The target was peptidase P60 from Burkholderiaceae.

Target sequence: MMCTRAEFVAEARTWLHTPFKAQGRLKGIGVDCGGLVVCVAKSFGLTEFDVSGYKLRMGESLATYCEANMQRVALADADAADVLLFQWNGTPSHVAILTDRDHVIHAFVPNKEVIEHRLDDRMRSLIRCAYHVPGVV

Starting binder sequence: QTELEIYFMIELELDLEEIKKDPDAVVEKYVELYKKYLPDATEEDIKNFRNFMEEFVKDQLENQ

A model of the two together, with the target as the first chain:
Amino acid sequence: MMCTRAEFVAEARTWLHTPFKAQGRLKGIGVDCGGLVVCVAKSFGLTEFDVSGYKLRMGESLATYCEANMQRVALADADAADVLLFQWNGTPSHVAILTDRDHVIHAFVPNKEVIEHRLDDRMRSLIRCAYHVPGVV
Amino acid sequence: QTELEIYFMIELELDLEEIKKDPDAVVEKYVELYKKYLPDATEEDIKNFRNFMEEFVKDQLENQ
């Protein structure tokens, strides 16, 4: 299964304003940061797996999902539809989808919903690594 | 420096069963973490964060 970067981003944007809900997976009803990535990828048949297996922290599950299901890319090469993994104090904590090199869409706790906004310097300083979703061209 | 980092920590550690059991205790847990990580926060900052957490926790319980 394949889709373009533009198609992936367009699907992600259909989730705008979906409320933040822990473990939510339903457009318009509720979604969390990992759920947004999984649900958009699933809409194109690009993944069969969800973020799962809470061990010590949810962040370990996010990192495991990213490493198992996506390909690392150099941060300088990350572009629309690529996924950024963020960290807090060395612990993987959050994911967002690039809509272009300077903007992200994600389910974001401070705004309590899926939003798209500019990736400011504070957030950039917390990026752990970037990933390409296999099948996005 | 780091208010953003607190929001990442909330997301990382959020436990719906804990919220269902005692939502006020969850709010106060994160208020104490806020104070710990932002020792220069004013009383107004703490009040605003508590109000945010109260609304956030309520939102997680709504529509089940």

All structures and binding effects described here were predicted by computation, and none was measured in the laboratory.

## Variant 1: E5R, E11A and F56W

The E5R, E11A and F56W variant was predicted to lose much of the starting design's affinity, and it could not be placed reliably on the target. In the starting design, which remained the baseline, the binder's Glu5 lay against target Trp88, Glu11 hydrogen-bonded to target His94, and Phe56 met target Phe20, Val109 and Lys112. Alanine cannot supply that hydrogen bond and tryptophan may have been too bulky, but the effects were not separated.

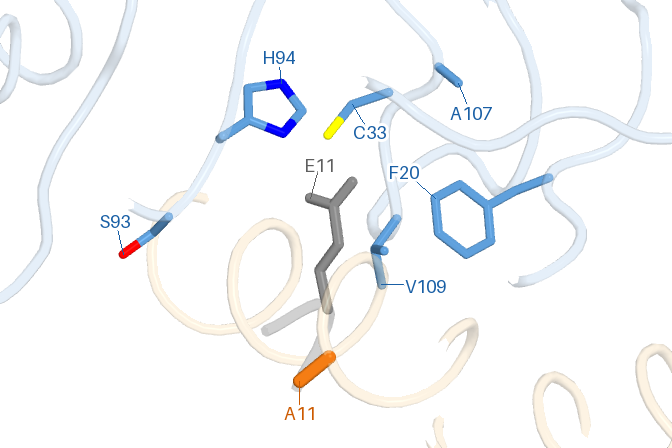
E11A near target Phe20, His94 and Val109, with the variant laid onto the earlier pose; the old side chain is gray, the new one orange and the target's residues blue. Throughout, dashed lines are the polar contacts of just the one model drawn; a bond that most other predictions lack is treated as absent in the text.

## Variant 2: F52I, F56L and E62D

With F52I, F56L and E62D on the binder, predicted binding fell below the baseline. Phe52 had covered target Val109, Pro110 and Lys112, whereas isoleucine made no lasting contact. Leu56 kept only target Phe20, and Asp62 lost the backbone hydrogen bond to target Lys21. The smaller aliphatic side chains probably could not span the surface that the aromatic rings had covered.

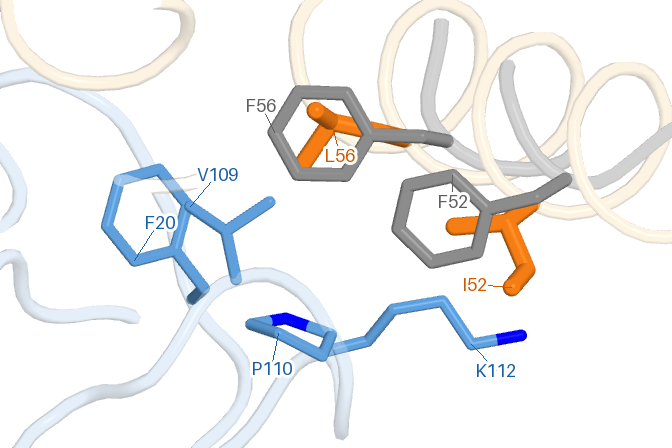
F56L and F52I beside target Phe20, Val109, Pro110 and Lys112.

## Variant 3: Y7F, I19M and E62K

The Y7F, I19M and E62K variant engaged the target more strongly in the prediction and became the new baseline. The mutated residues did little to explain this: Phe7 kept target Pro110 but not Val109, position 19 stayed off the interface, and Lys62 only grazed target Lys21. The gain may have come indirectly, since the binder's Glu13 formed a salt bridge with target Arg57 and its Leu14 reached target Phe20.

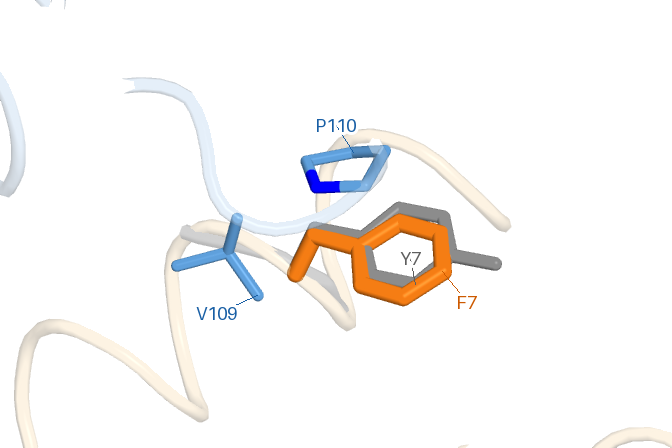
Y7F beside target Val109 and Pro110.

## Variant 4: F8M

Following F8M, the binder was expected to bind less tightly than the baseline. Phe8, in the first helix, had rested among target Phe86, Trp88, His94 and Leu126, and methionine retained only Phe86 and Leu126. The binder's Leu14 also left target Phe20. In this sequence context, the flexible chain apparently filled the largely aromatic site less well than the ring had.

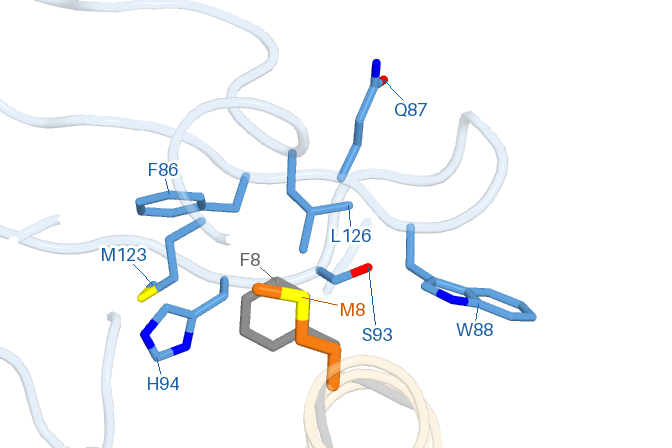
F8M among target Phe86, Trp88, His94 and Leu126.

## Variant 5: M9I, L14E and Q64K

The combination of M9I, L14E and Q64K was judged likely to be a far worse binder, and no dependable complex emerged. In the baseline, Met9 lay on target Trp88 and Leu14 on target Phe20, while Gln64 was peripheral. A charge beside Phe20 or a branched side chain against Trp88 could each have been costly.

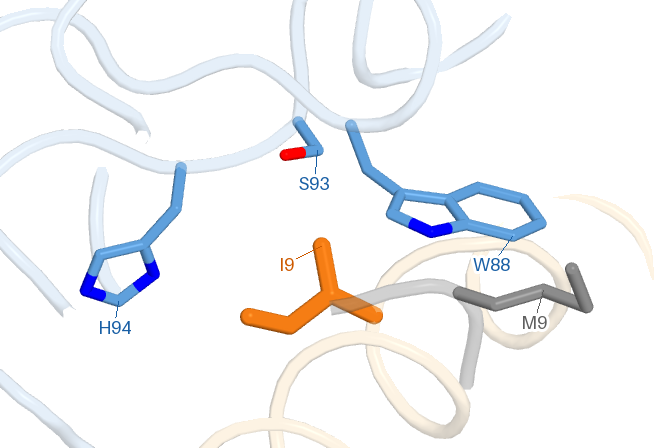
M9I near target Trp88, Ser93 and His94, with the variant laid onto the earlier pose.

## Variant 6: F8M, E11Q and L12G

The F8M, E11Q and L12G variant was predicted to gain affinity, and it replaced the baseline. Leu12 had touched target Thr91, whereas Gly12 formed backbone-to-backbone hydrogen bonds with target Met58, Gly59 and Ser93. Gln11 kept the hydrogen bond to target His94 and added one to the backbone of Val109, plausibly because an amide can donate as well as accept. Met8 now contacted target Phe86, His94, Phe108, Met123 and Leu126 and made a backbone hydrogen bond to Ser93. The binder's Glu5 gained a similar bond to target Trp88.

Because F8M alone had been unfavorable, its accompanying mutations evidently mattered. Removing the leucine side chain may have let the helix settle closer.

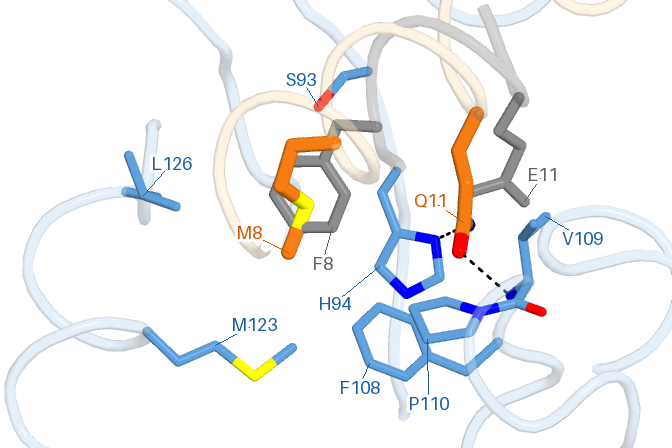
F8M and E11Q beside target Ser93, His94, Phe108, Val109 and Leu126.

## Variant 7: F7Y, Y37E and Q60N

With F7Y, Y37E and Q60N, computed binding dropped relative to the baseline. Tyr7 touched target Pro110 but lost Val109. Glu37 still met target Trp88, and Asn60 preserved the hydrogen bonds to the backbone of target Phe20 and Ala22. However, the binder's Glu5 and Met8 lost their backbone hydrogen bonds, suggesting a shift of the first helix that could not be assigned to any one mutation.

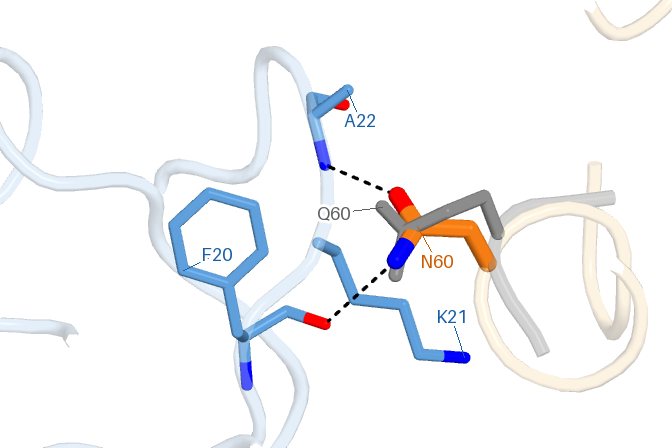
Q60N beside target Phe20, Lys21 and Ala22.

## Variant 8: Q1Y

The Q1Y variant was modelled as engaging the target more strongly than the baseline did, and it was carried forward. Gln1 had brushed target Arg122, and tyrosine lay just as lightly near target Trp88 and Asn89. The binder's Met8 gained target Trp88 while giving up Phe108 and its bond to Ser93. These small exchanges did not clearly account for the improvement.

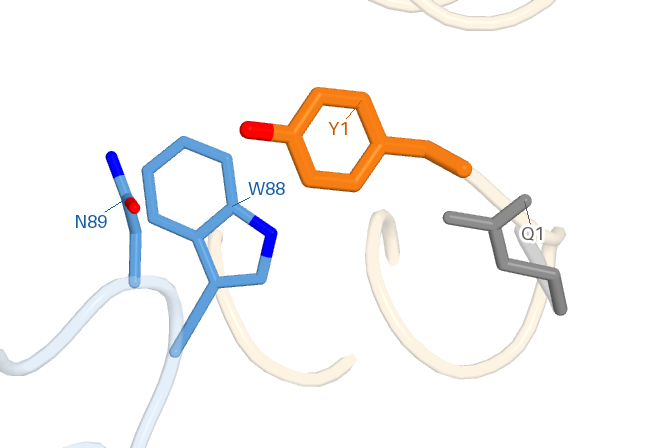
Q1Y near target Trp88 and Asn89, with the old binder laid onto the new pose.

## Variant 9: Y1Q, M9I and F52I

Following Y1Q, M9I and F52I, the binder was expected to hold the target far less tightly. Ile9 still reached target Trp88, but Ile52 again failed to replace the ring's contacts with target Val109, Pro110 and Lys112. The binder's Glu5 also lost its backbone bond to Trp88. Reverting the favorable Tyr1 probably added to the cost.

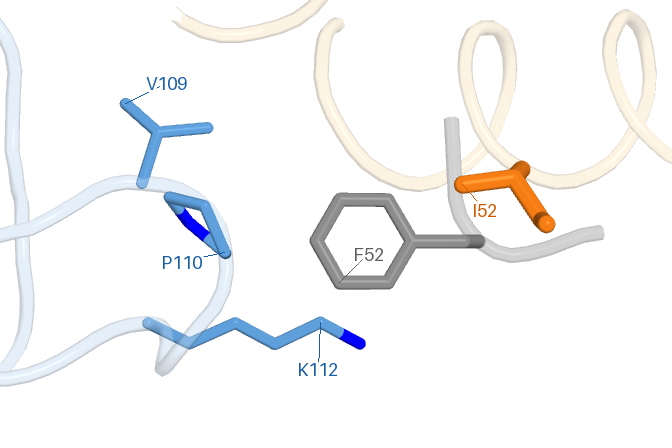
F52I beside target Val109, Pro110 and Lys112.

## Variant 10: L4P, M8I and K62F

The variant carrying L4P, M8I and K62F was rated a probable large step down in binding. Leu4 had lain against target Arg122, Met123 and Leu126, whereas proline only skimmed Phe108 and may have distorted the helix. Ile8 lost target Phe86, Trp88 and Met123, although it gained Phe108 and a backbone bond to Ser93. A backbone hydrogen bond from Phe62 to target Lys21 did not compensate.

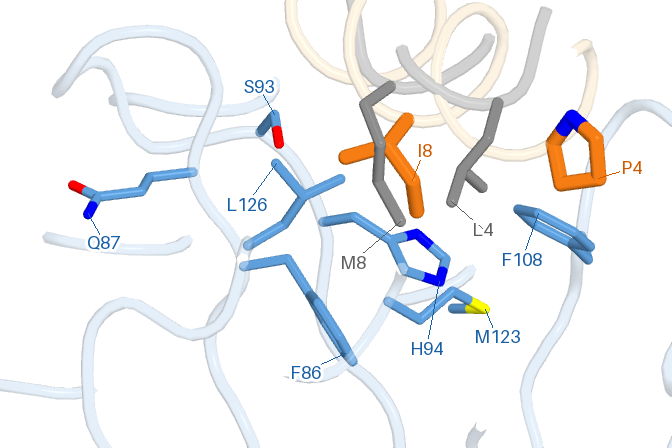
M8I and L4P near target Phe86, His94, Phe108, Met123 and Leu126.

## Variant 11: Y1S, M8N and Q11L

The Y1S, M8N and Q11L variant was predicted to lose affinity sharply, and its position on the target was uncertain. Asparagine put a short polar group where Met8 had occupied a mostly hydrophobic site. Leucine could not reproduce the hydrogen bonds from Gln11 to target His94 and Val109. Either mismatch might have sufficed, and the favorable Tyr1 was removed as well.

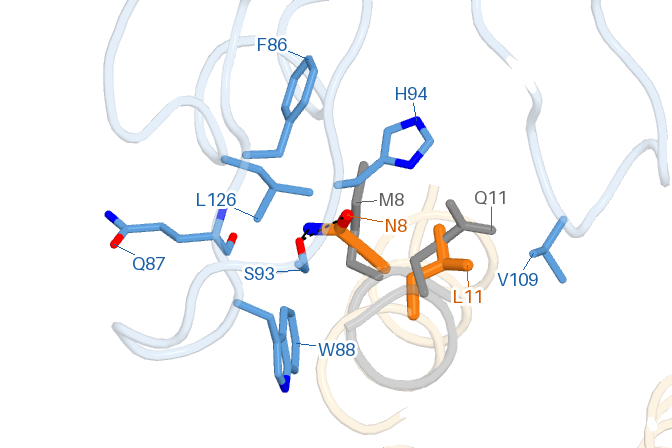
M8N and Q11L near target Phe86, Trp88, His94, Val109 and Leu126.

## Variant 12: F52V

With F52V alone, predicted binding fell far below the baseline. Valine made no persistent contact with target Val109, Pro110 or Lys112, all of which Phe52 had reached from the fourth helix. Farther away, the binder's Gly12 lost its bond to target Ser93, and new contacts with target Phe108 and Met58 did not offset the losses. This single mutation established the importance of Phe52 and, together with the isoleucine variants, suggested that short branched side chains lacked the necessary reach.

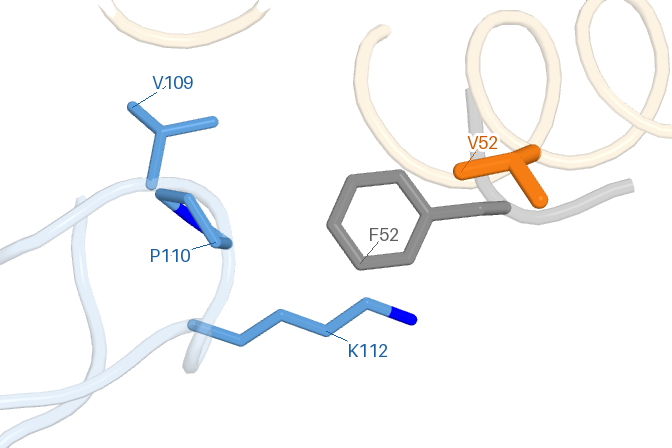
F52V beside target Val109, Pro110 and Lys112.

## Variant 13: E13R, F52Y and Q60G

The E13R, F52Y and Q60G variant engaged the target far less strongly in the prediction, with no credible binding arrangement. Arg13 placed a positive charge where glutamate had paired with target Arg57. Gly60 lacked the amide that had bonded to the backbone of target Phe20 and Ala22. Tyr52 kept the ring and added a hydroxyl, but its own effect could not be read against these other changes.

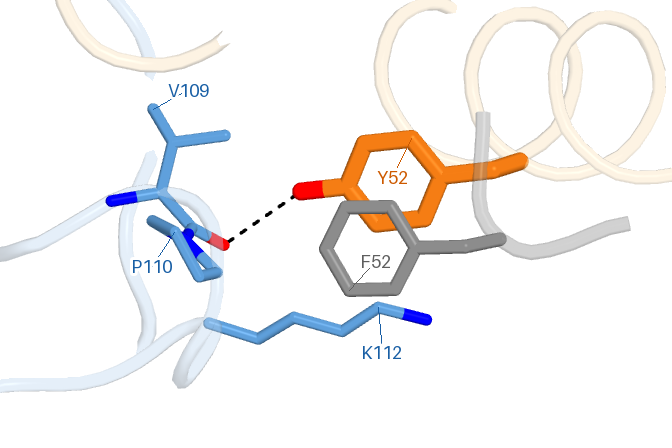
F52Y beside target Val109, Pro110 and Lys112.

## Variant 14: G12Q

Following G12Q, the binder was expected to bind less tightly than the baseline. Glutamine kept the backbone bonds to target Met58 and Gly59 and added hydrogen bonds to the backbone of target Trp88 and Thr91. However, the backbone bond to target Ser93 disappeared, and the binder's Glu5 lost its bond to Trp88 and its contact with target Leu126. As with the original leucine, a side chain here may have hindered close approach of the helix.

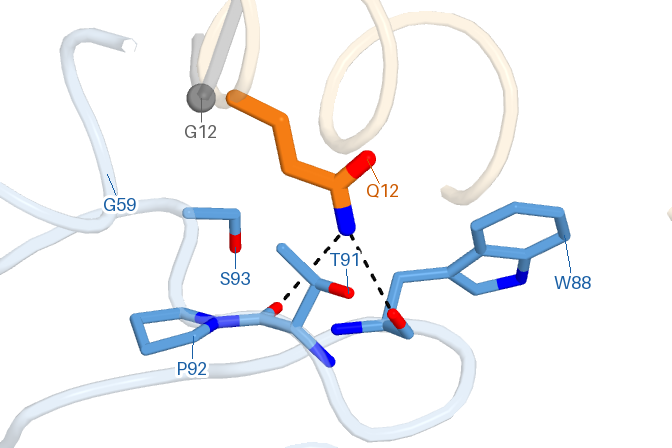
G12Q among target Gly59, Trp88, Thr91, Pro92 and Ser93.

## Variant 15: L4M, F7L and Y37H

Together, L4M, F7L and Y37H were judged likely to weaken binding. Met4 kept target Met123 and gained Phe108 but left Arg122 and Leu126. Leu7 retained target Pro110 without Val109, and His37 stayed against target Trp88. The binder's Met8 also lost Trp88, and Gly12 its bond to target Met58, so these modest substitutions seemed collectively to loosen the fit of the first helix.

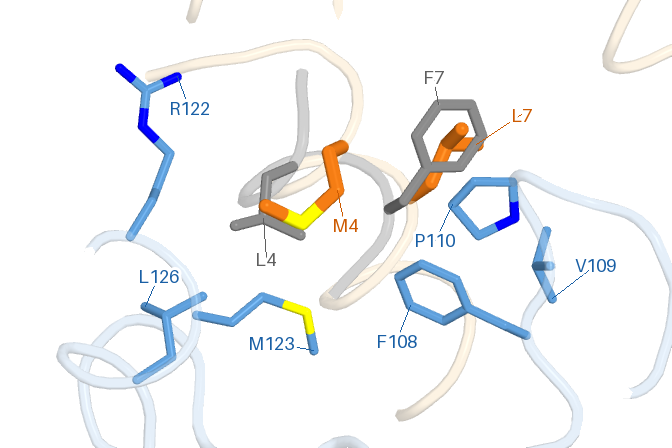
L4M and F7L near target Phe108, Val109, Pro110, Arg122, Met123 and Leu126.

## Variant 16: L14Y, L16F and F56E

The L14Y, L16F and F56E variant was predicted to suffer a large loss of affinity, and it gave no trustworthy complex. Glu56 introduced a charge where phenylalanine had covered target Phe20 and Val109, a likely penalty despite the nearby target Lys112. Larger rings replacing Leu14 and Leu16, which had touched target Phe20 and Gln23 respectively, may also have crowded the interface.

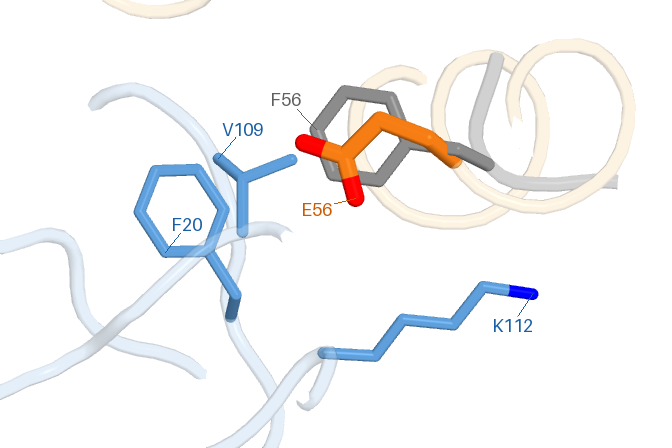
F56E near target Phe20, Val109 and Lys112, with the variant laid onto the earlier pose.

## Variant 17: F7Y, Y37M and F56V

With F7Y, Y37M and F56V, computed binding was far weaker than the baseline. Val56 kept target Val109 but lost Phe20 and Lys112. Tyr7 touched only target Pro110, while Met37 remained on target Trp88. The binder's Leu14 also left Phe20, and its Met8 left Trp88. The result was consistent with a need for a broad ring at position 56, although that mutation was never tested alone.

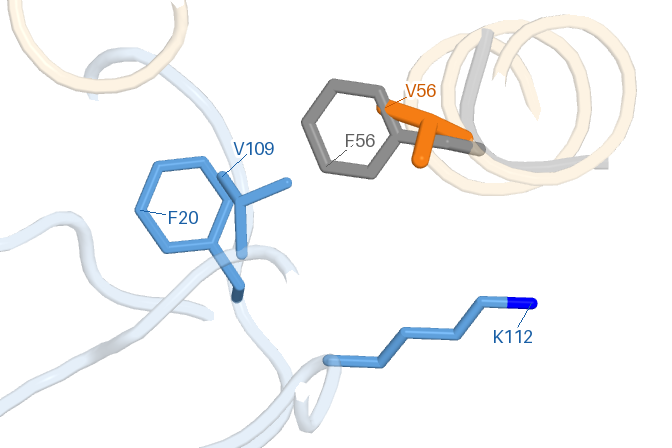
F56V beside target Phe20, Val109 and Lys112.

## What the predictions favored

The best design was variant 8, which carried Q1Y, Y7F, F8M, E11Q, L12G, I19M and E62K. It was predicted to bind far better than the starting design, with a confidently modelled interface.

Final binder sequence: YTELEIFMMIQGELDLEEMKKDPDAVVEKYVELYKKYLPDATEEDIKNFRNFMEEFVKDQLKNQ

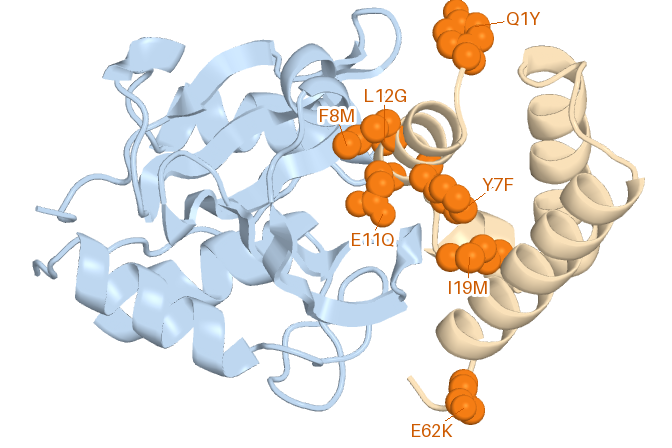
The final complex, with the target pale blue, the binder pale orange and side chains that differ from the start as orange spheres.

The predictions favored a first helix seated closely on the target. Its hydrophobic residues were Leu4 against target Met123 and Leu126, Phe7 against Val109 and Pro110, Met8 among Phe86, Trp88 and His94, and Met9 on Trp88. Methionine at position 8 was favored only alongside Gln11, whose amide bonded to target His94 and Val109, and Gly12, whose backbone bonded to target Met58, Gly59 and Ser93. The binder's acidic Glu5 and Glu13 paired with target Arg122 and Arg57, and Tyr1 helped for unclear reasons.

Beyond that helix, the predictions favored the binder's Phe52 and Phe56 over the target surface formed by Phe20, Val109, Pro110 and Lys112, with Leu14 on target Phe20, Tyr37 on target Trp88 and the Gln60 amide bonded to the target backbone. The clearest changes to avoid were shrinking Phe52 and adding a side chain at position 12. Combined mutations also argued, less directly, against replacing Phe56, putting proline at position 4, placing polar or charged groups at positions 8 and 14, removing hydrogen bonding at position 11, and reversing the charge at position 13.